Side-chain requirements of a minibinder against an archaeal GTP-binding protein

The site considered here, on a GTP-binding protein from Archaea, mixes aromatic and aliphatic side chains with charged residues and exposed backbone, spread over helix, strands and loops. A binder must exclude water from nonpolar surface without stranding polar groups or crowding either partner. The starting design is a helical minibinder of 82 residues. All structures and binding outcomes described here come from computation, and none has been measured.

Target sequence: MPKIFTSKIAVVGDQEIGKTSLLLKYSKNTFQENYKPTIGADFIIKEEKLANGDEFHLYLWDLAGHPSFAILRQYYMHGANGALVCFDLNNPVTFQSCENWLKDVFRIKPQKIPVILVGTKGDMEQKVPQTDIDAFCKEHGIIYMKTSSKNGENVKEVFMKMIDLILQQNKA

Starting binder sequence: MEERKMTIEEVEEKLRRIFRDARDDLKQVIRKEGEEEREEILRDFVRFQLLIYRPDVGRITPEQKERVIEKMLEELREIVEE

Predicted structure:
Amino acid sequence: MPKIFTSKIAVVGDQEIGKTSLLLKYSKNTFQENYKPTIGADFIIKEEKLANGDEFHLYLWDLAGHPSFAILRQYYMHGANGALVCFDLNNPVTFQSCENWLKDVFRIKPQKIPVILVGTKGDMEQKVPQTDIDAFCKEHGIIYMKTSSKNGENVKEVFMKMIDLILQQNKA
Amino acid sequence: MEERKMTIEEVEEKLRRIFRDARDDLKQVIRKEGEEEREEILRDFVRFQLLIYRPDVGRITPEQKERVIEKMLEELREIVEE
Repeated sequence: MPKIFTSKIAVVGDQEIGKTSLLLKYSKNTFQENYKPTIGADFIIKEEKLANGDEFHLYLWDLAGHPSFAILRQYYMHGANGALVCFDLNNPVTFQSCENWLKDVFRIKPQKIPVILVGTKGDMEQKVPQTDIDAFCKEHGIIYMKTSSKNGENVKEVFMKMIDLILQQNKA
Repeated sequence: MEERKMTIEEVEEKLRRIFRDARDDLKQVIRKEGEEEREEILRDFVRFQLLIYRPDVGRITPEQKERVIEKMLEELREIVEE
């Protein structure tokens, strides 16, 4: 019988950077079950079928940055197997926030889970210097992927890469 | 990772532990809110945790799921009122 794996991926970053659009673009052509809590989170379950017949059930959540609920974030990130730390390539302030988002991820998950730095809105002018992105990734030992929800570039690839990183970590 | 499927009873017990762990933080958040907002926050917390640890897709009806949510919400209300 095919094996079913569950991977829980947190999607974090400042508001209005396109996290929800990324999740919706990724999910639109496959089966999903949606529970949408009313307190500032989008939640999507997506099933991925691999070539060998195995399945990954991806639990994806976009946690709201609303200050009133920040103290509860740890209970929403419980069980995360990986994280996407997102920023808007057209908005340098959102990139500057990534240091704090990454620190929060590793504070909540002291056993360092895989992280991908995700630059959103890649179809627009890139106002974040690539050298700054490269330095951030080198400093923290994480990889970077540029995405565009508008044209679909790298949207599926980000999630498939995260699955690969989670699998590699479990084999080491 | 591949996970064993949990029974409804196992999920409920997991949620009770989470509720106890989160009690003081939940009280801090809801203390600043009106009655309707407090209820909404607690209900969403229950629904979110159930979503994370839910039984297999298709094993319970929407009606059964709502009964679990209401049961666990009642228990959460009691915990945060202590």

Each variant is made from the incumbent, the best design so far, and compared with it. Mutations are always in the binder, and they are carried forward only when their variant becomes the incumbent.

The pair D25Q and F48E is predicted to impair binding severely. In the starting design, D25 on helix 1 lies against target I71 and Y75 and hydrogen-bonds to the latter, while F48 on helix 2 meets target W61 and Y76. The variant cannot be placed reliably on the target. Burying a carboxylate among aromatic rings is a plausible cost, although the change at position 25 may also contribute.

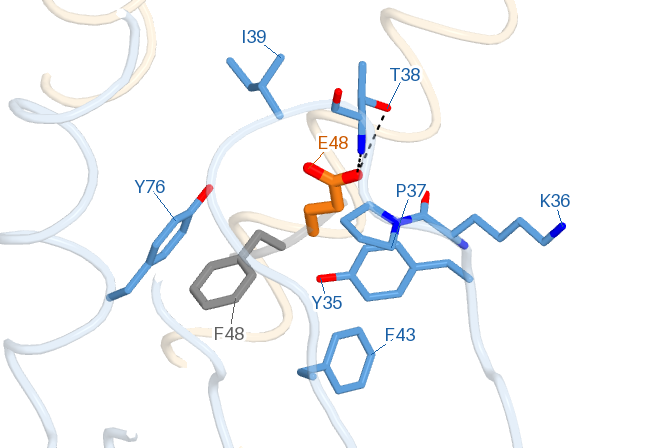
F48E near target Y35, I39, F43 and Y76, with the old side chain in gray, the new one in orange and target residues in blue. The close-ups each come from a single predicted structure, whose polar contacts are dashed; the text goes by what most predictions agree on, which may be fewer bonds.

With V11L and D44S, predicted affinity rises. Position 11 on helix 1 has no persistent target contact in either form. On helix 2, D44 rests against target P37, T38 and I39 and hydrogen-bonds to both the backbone and side chain of T38, whereas serine only grazes T38 and I39. Elsewhere, binder E33 gains a hydrogen bond to target S68 and contact with F69, and binder Y53 bonds to the backbone of target G79. A small, neutral residue may let the binder settle differently, though V11L could share the credit. This variant becomes the incumbent.

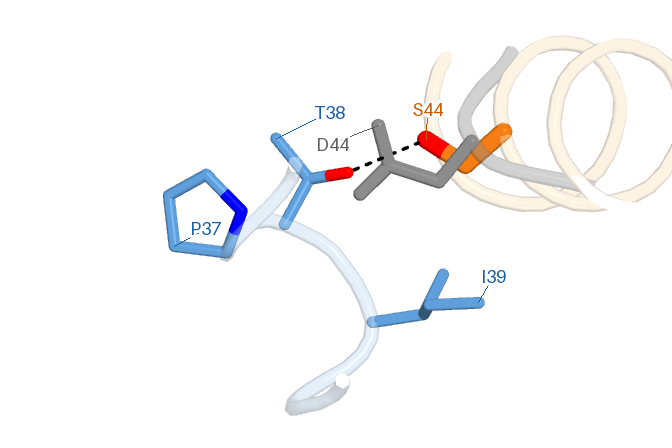
D44S beside target P37, T38 and I39.

Combining F45I, Q49R, Y53E and K65R is computed to be highly unfavorable. Along helix 2 of the incumbent, F45 covers target L72, Y75 and Y76, and Q49 and Y53 hydrogen-bond to the target backbone at Y75 and G79, respectively. K65 on helix 3 has no regular partner at this stage. No credible complex emerges, perhaps because nonpolar coverage shrinks while new charges arrive at sites of backbone hydrogen bonding.

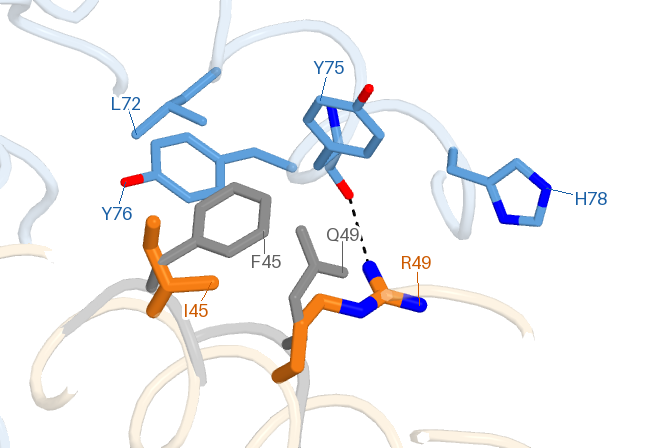
Q49R and F45I with target L72, Y75, Y76 and H78.

Predicted binding is stronger with F48G and L51F, both on helix 2. Glycine gives up the contacts of F48 with target A41, F43, W61 and Y76, retaining only a faint touch on F43 and Y76. Position 51, however, extends its reach from target F43 alone to Y35, F43, I45, Y59 and W61. Binder Q49 also comes to rest on target Y75, while binder Y53 loses its backbone hydrogen bond. The new ring appears well placed to cover the target's strands, and glycine may make room for that arrangement, but neither mutation is tested alone. Both pass into the new incumbent.

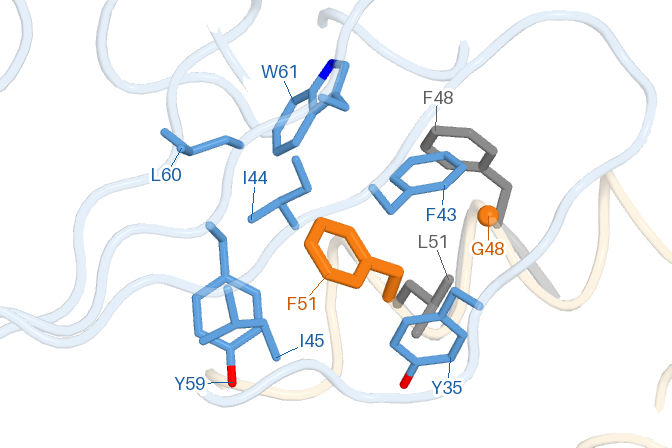
L51F and F48G with target Y35, F43, I45, Y59 and W61.

The variant carrying L26E, R47Y, F51Y and I52A has a large negative predicted effect. In the incumbent, L26 contacts target L72, R47 skims target N34 and Y35, and F51 occupies the aromatic patch. Binder I52 lies against target W61 and Y76 and hydrogen-bonds through its backbone to K8. The variant has no dependable bound structure. Adding a charge and a hydroxyl at nonpolar contacts while truncating I52 offers several possible causes.

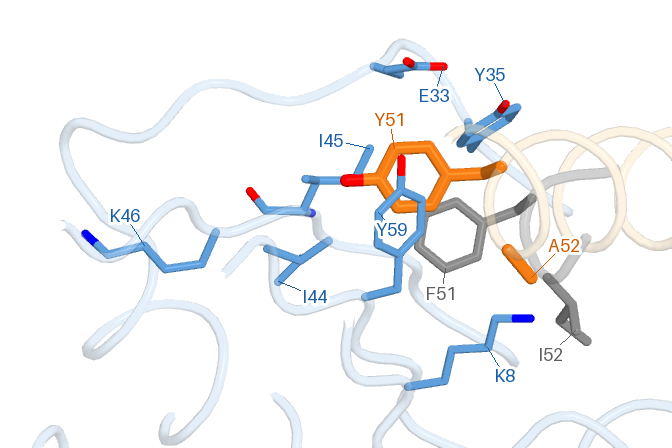
F51Y and I52A laid onto the earlier design's pose, near target K8, Y35, I45 and Y59.

R23K and E81A leave predicted binding essentially unchanged. These positions, on helices 1 and 3, make no sustained contact with the target before or after mutation, which is consistent with their tolerance. The incumbent is retained.

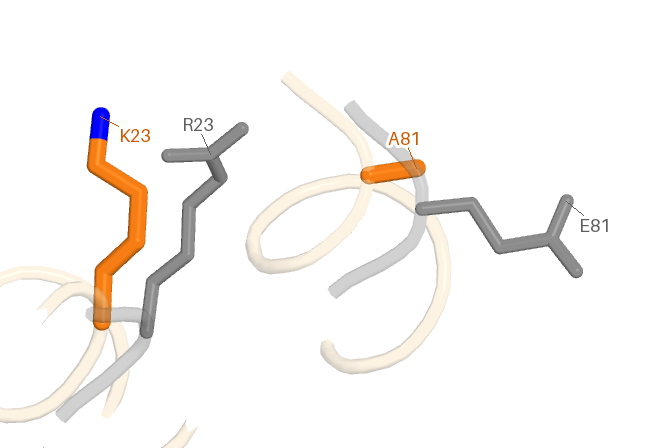
R23K and E81A, with no target residue close enough to be drawn.

Predicted affinity falls sharply with D21M and D25L. On helix 1, the backbone of D21 hydrogen-bonds to target Y75, and D25 bonds to the same tyrosine while touching target I71. The variant's placement is uncertain, so its contacts cannot be read. Leucine lacks a hydrogen-bonding side chain, and the earlier D25Q variant hints that polarity alone may not suffice. A preference for the short carboxylate is plausible, although both tests include another mutation.

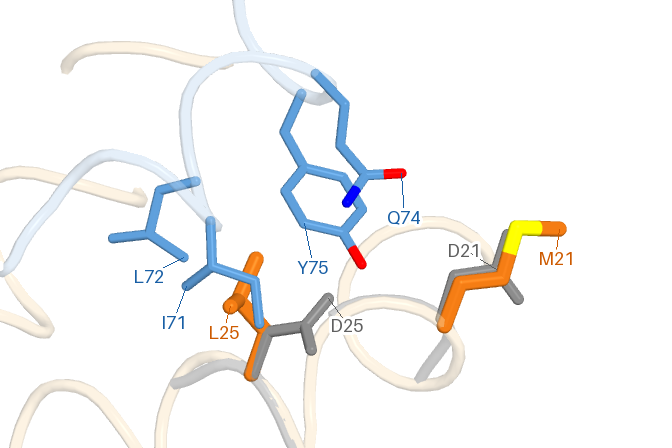
D25L and D21M laid onto the earlier design's pose, with target I71, L72, Q74 and Y75.

Y53F together with D56H makes predicted binding much weaker. At the end of helix 2, Y53 brushes target K8, H78 and G79, while its replacement sits against H78. The salt bridge from binder D56 to target K8 becomes a hydrogen bond from histidine, and binder P55 loses contact with that lysine. Weaker charge pairing is a reasonable explanation, but it cannot be separated from removal of the tyrosine hydroxyl.

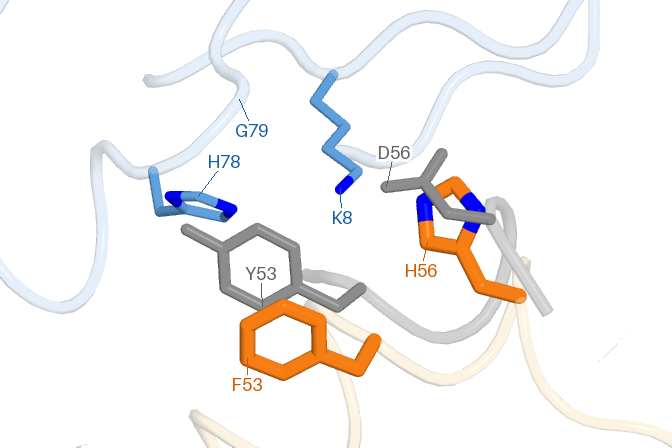
Y53F and D56H near target K8, H78 and G79.

The mutations L26Y and K65Q are predicted to impair binding. Tyrosine on helix 1 keeps the leucine's contact with target L72. On helix 3, the salt bridge that K65 now forms with target E33 gives way to a hydrogen bond, and binder R54 pairs with that glutamate instead. These contacts do not clearly explain the loss, though tyrosine may fit less comfortably than leucine.

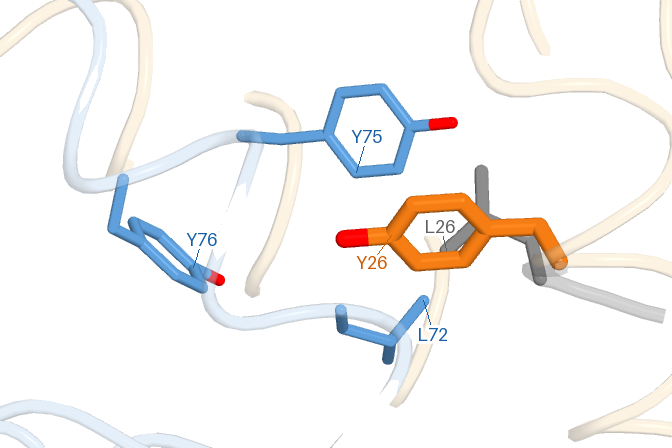
L26Y beside target L72, Y75 and Y76.

For V29F and F45W, the predicted effect is strongly negative. Position 29 on helix 1 adds target I39 and I71 to its contacts with F69 and L72, and position 45 on helix 2 adds target L72 to Y75 and Y76. Binder Q28 gains contact with target I71, but binder E33 leaves S68 and F69, and Q49 no longer rests on Y75. The larger rings may wedge neighboring parts of the interface apart, so touching more of the target need not mean fitting it better.

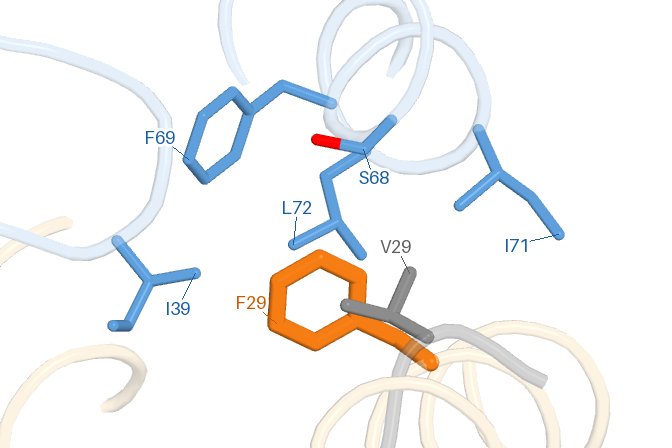
V29F among target I39, S68, F69, I71 and L72.

Introducing L26F and Q49K lowers predicted affinity greatly. The incumbent's L26 meets target L72, and its Q49 both lies against target Y75 and hydrogen-bonds to that residue's backbone. No trustworthy arrangement is found for the variant. Phenylalanine may crowd the target helix, and lysine would bring a charge that is costly to desolvate into a place occupied by a neutral amide.

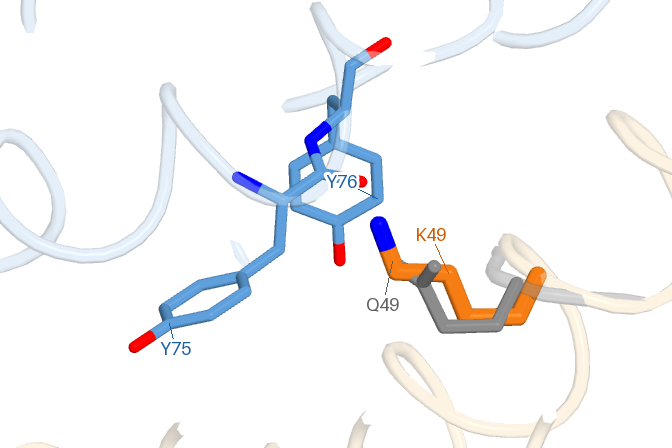
Q49K laid onto the earlier design's pose, beside target Y75 and Y76.

The set E40N, L50V, P55K and K65A is computed to be unfavorable. Position 40 stays in marginal contact with target T38, and position 50 remains without a steady partner. P55, late in helix 2, fits against target T6, K8 and Y59, whereas lysine keeps only Y59. Alanine at 65 removes the salt bridge to target E33, and binder Q49 loses its packing against target Y75. Replacing a compact proline with a positive charge near target K8 is a likely contributor.

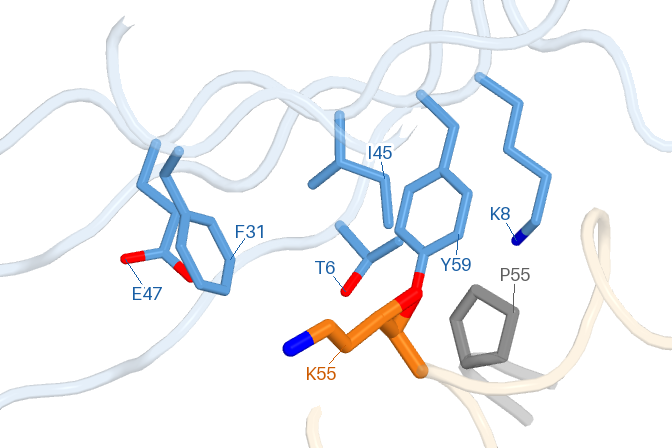
P55K with target T6, K8, I45, E47 and Y59.

Predicted binding is far weaker with A22E, E33I, I41L and S44Y. In the incumbent, A22 on helix 1 sits against target Y75, and the binder's loop residue E33 engages target S68 and F69. On helix 2, I41 lightly touches target I39 and F69, and S44 now lies against T38 and I39. The variant yields no convincing complex, possibly because the small residues at 22 and 44 occupy spaces too tight for glutamate and tyrosine.

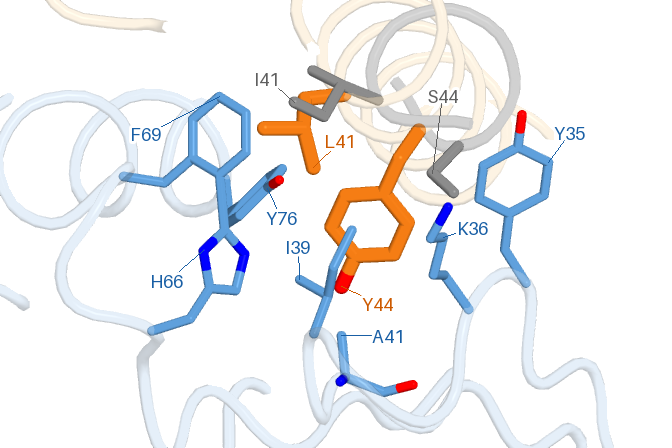
S44Y and I41L near target Y35, K36, I39, F69 and Y76.

Together, I18L, L26E, E40K and L50M are predicted to impair binding greatly. Binder I18 and E40 make only glancing contacts, with target Y75 and T38 respectively, and L50 has none that persists. L26 is more firmly engaged, against target L72. Although the variant cannot be positioned with confidence, a carboxylate facing that leucine is the most evident chemical mismatch.

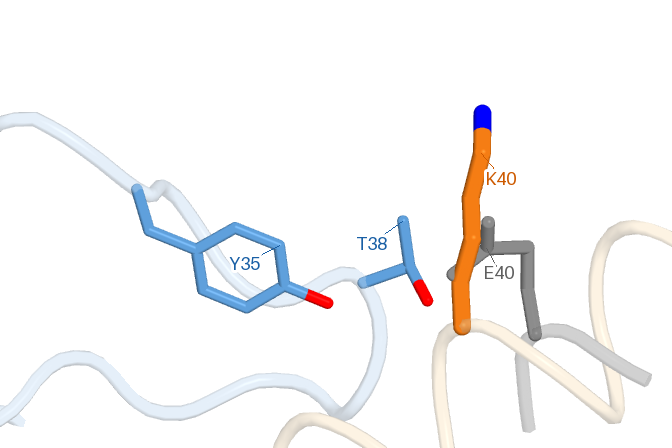
E40K near target Y35 and T38.

A steep fall in predicted affinity follows L26F, Q28G, E40K and I41W. Apart from the contact of L26 with target L72, the original residues touch the target lightly: Q28 at I71, E40 at T38, and I41 at I39 and F69. The variant's binding mode is unresolved. Bulky rings may overfill this region, and glycine may loosen helix 1.

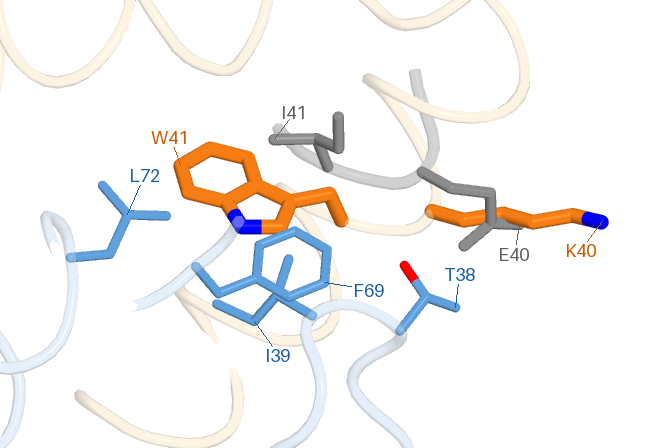
I41W and E40K laid onto the earlier design's pose, with target T38, I39, F69 and L72.

With E37K, S44T, L50A and F51R, all on helix 2, the predicted effect is negative. K37 gains a slight contact with target I39, T44 keeps I39 but loses T38, and position 50 stays unengaged. Of the broad target patch covered by F51, arginine retains only F43. Binder I52 and D56 also lose their polar links to target K8, and binder P55 leaves target T6. This suggests that the phenyl ring helps seat the whole end of the helix.

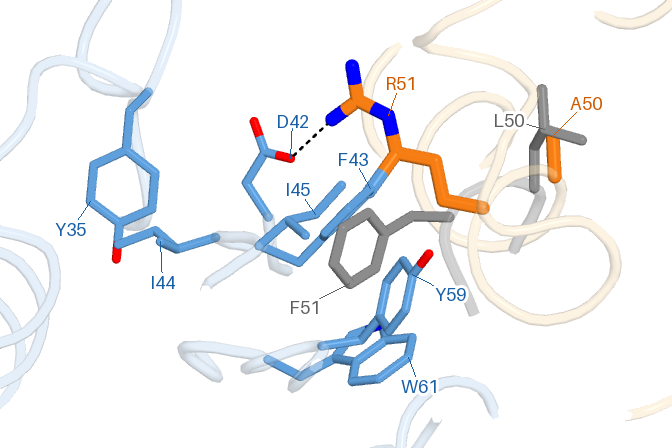
F51R and L50A with target Y35, F43, I45, Y59 and W61.

The pair E40D and K65E is computed to be roughly neutral. The weak contact at position 40 shifts from target T38 to I39, position 65 loses its salt bridge to target E33, and binder D25 gains a hydrogen bond to target Q74. That salt bridge therefore seems dispensable, which points toward the accompanying mutations in the K65Q and K65A variants. The incumbent stands.

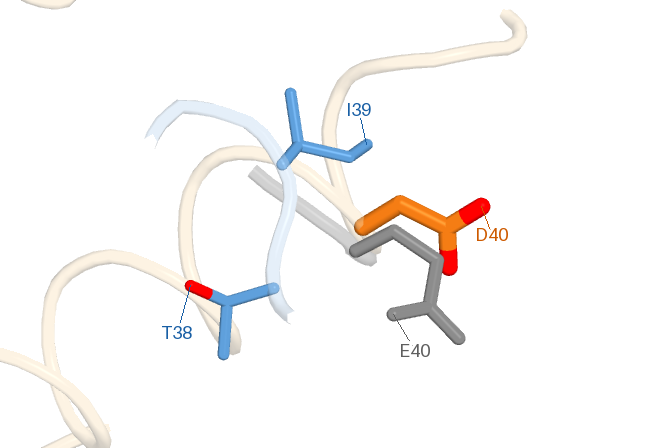
E40D beside target T38 and I39.

The combination of F19L, E33P, L50F and V57A is predicted to improve binding. Proline in the loop between helices 1 and 2 gives up the hydrogen bond from binder E33 to target S68 and its contacts with S68 and F69. Positions 19 on helix 1, 50 on helix 2 and 57 in the following loop have no lasting target contact in either form. The contacts thus do not explain the gain, although a stiffer loop or altered internal packing might. This variant becomes the incumbent.

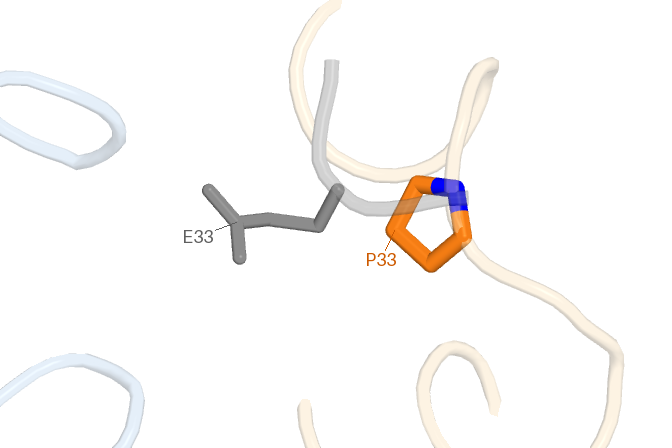
E33P with the old binder laid onto the new pose, and no target residue close enough to be drawn.

The best design overall is this incumbent, which carries V11L, F19L, E33P, D44S, F48G, L50F, L51F and V57A. Its predicted binding is far stronger than that of the starting design, and its interface is modelled with confidence.

Final binder sequence: MEERKMTIEELEEKLRRILRDARDDLKQVIRKPGEEEREEILRSFVRGQFFIYRPDAGRITPEQKERVIEKMLEELREIVEE

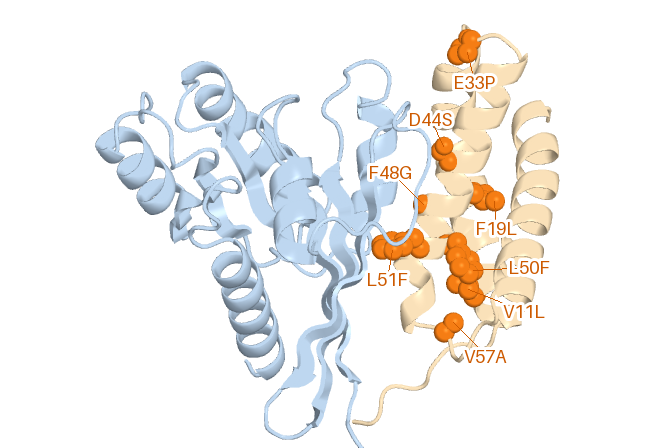
The whole final complex, with the target in pale blue, the binder in pale orange and side chains that differ from the start as orange spheres.

The predictions favor a binder that covers both the target's helix and its strands, although preferences at single positions remain inferences from grouped mutations. Around target F69, I71, L72, Y75 and Y76, they favor a small A22, aliphatic L26, V29 and I41, and phenylalanine at 45, with the D25 carboxylate and the neutral Q49 amide supplying hydrogen bonds to Y75. Over target F43, I45, Y59 and W61, they favor phenylalanine at 51 paired with glycine at 48, supported by nonpolar I52, compact P55 and an acidic residue at 56 facing target K8. Beside the target loop containing I39, a small, neutral serine at 44 is preferred.

The changes to avoid, by the same predictions, are charges at binder positions 22, 26, 48, 49, 51 and 55, larger rings at 26, 29, 41, 44 and 45, and loss of the aspartates at 25 and 56. The peripheral polar contacts of binder positions 33 and 65 appear expendable. What this target is predicted to reward is closely fitted nonpolar coverage, held in register by polar bonds to its Y75 and K8.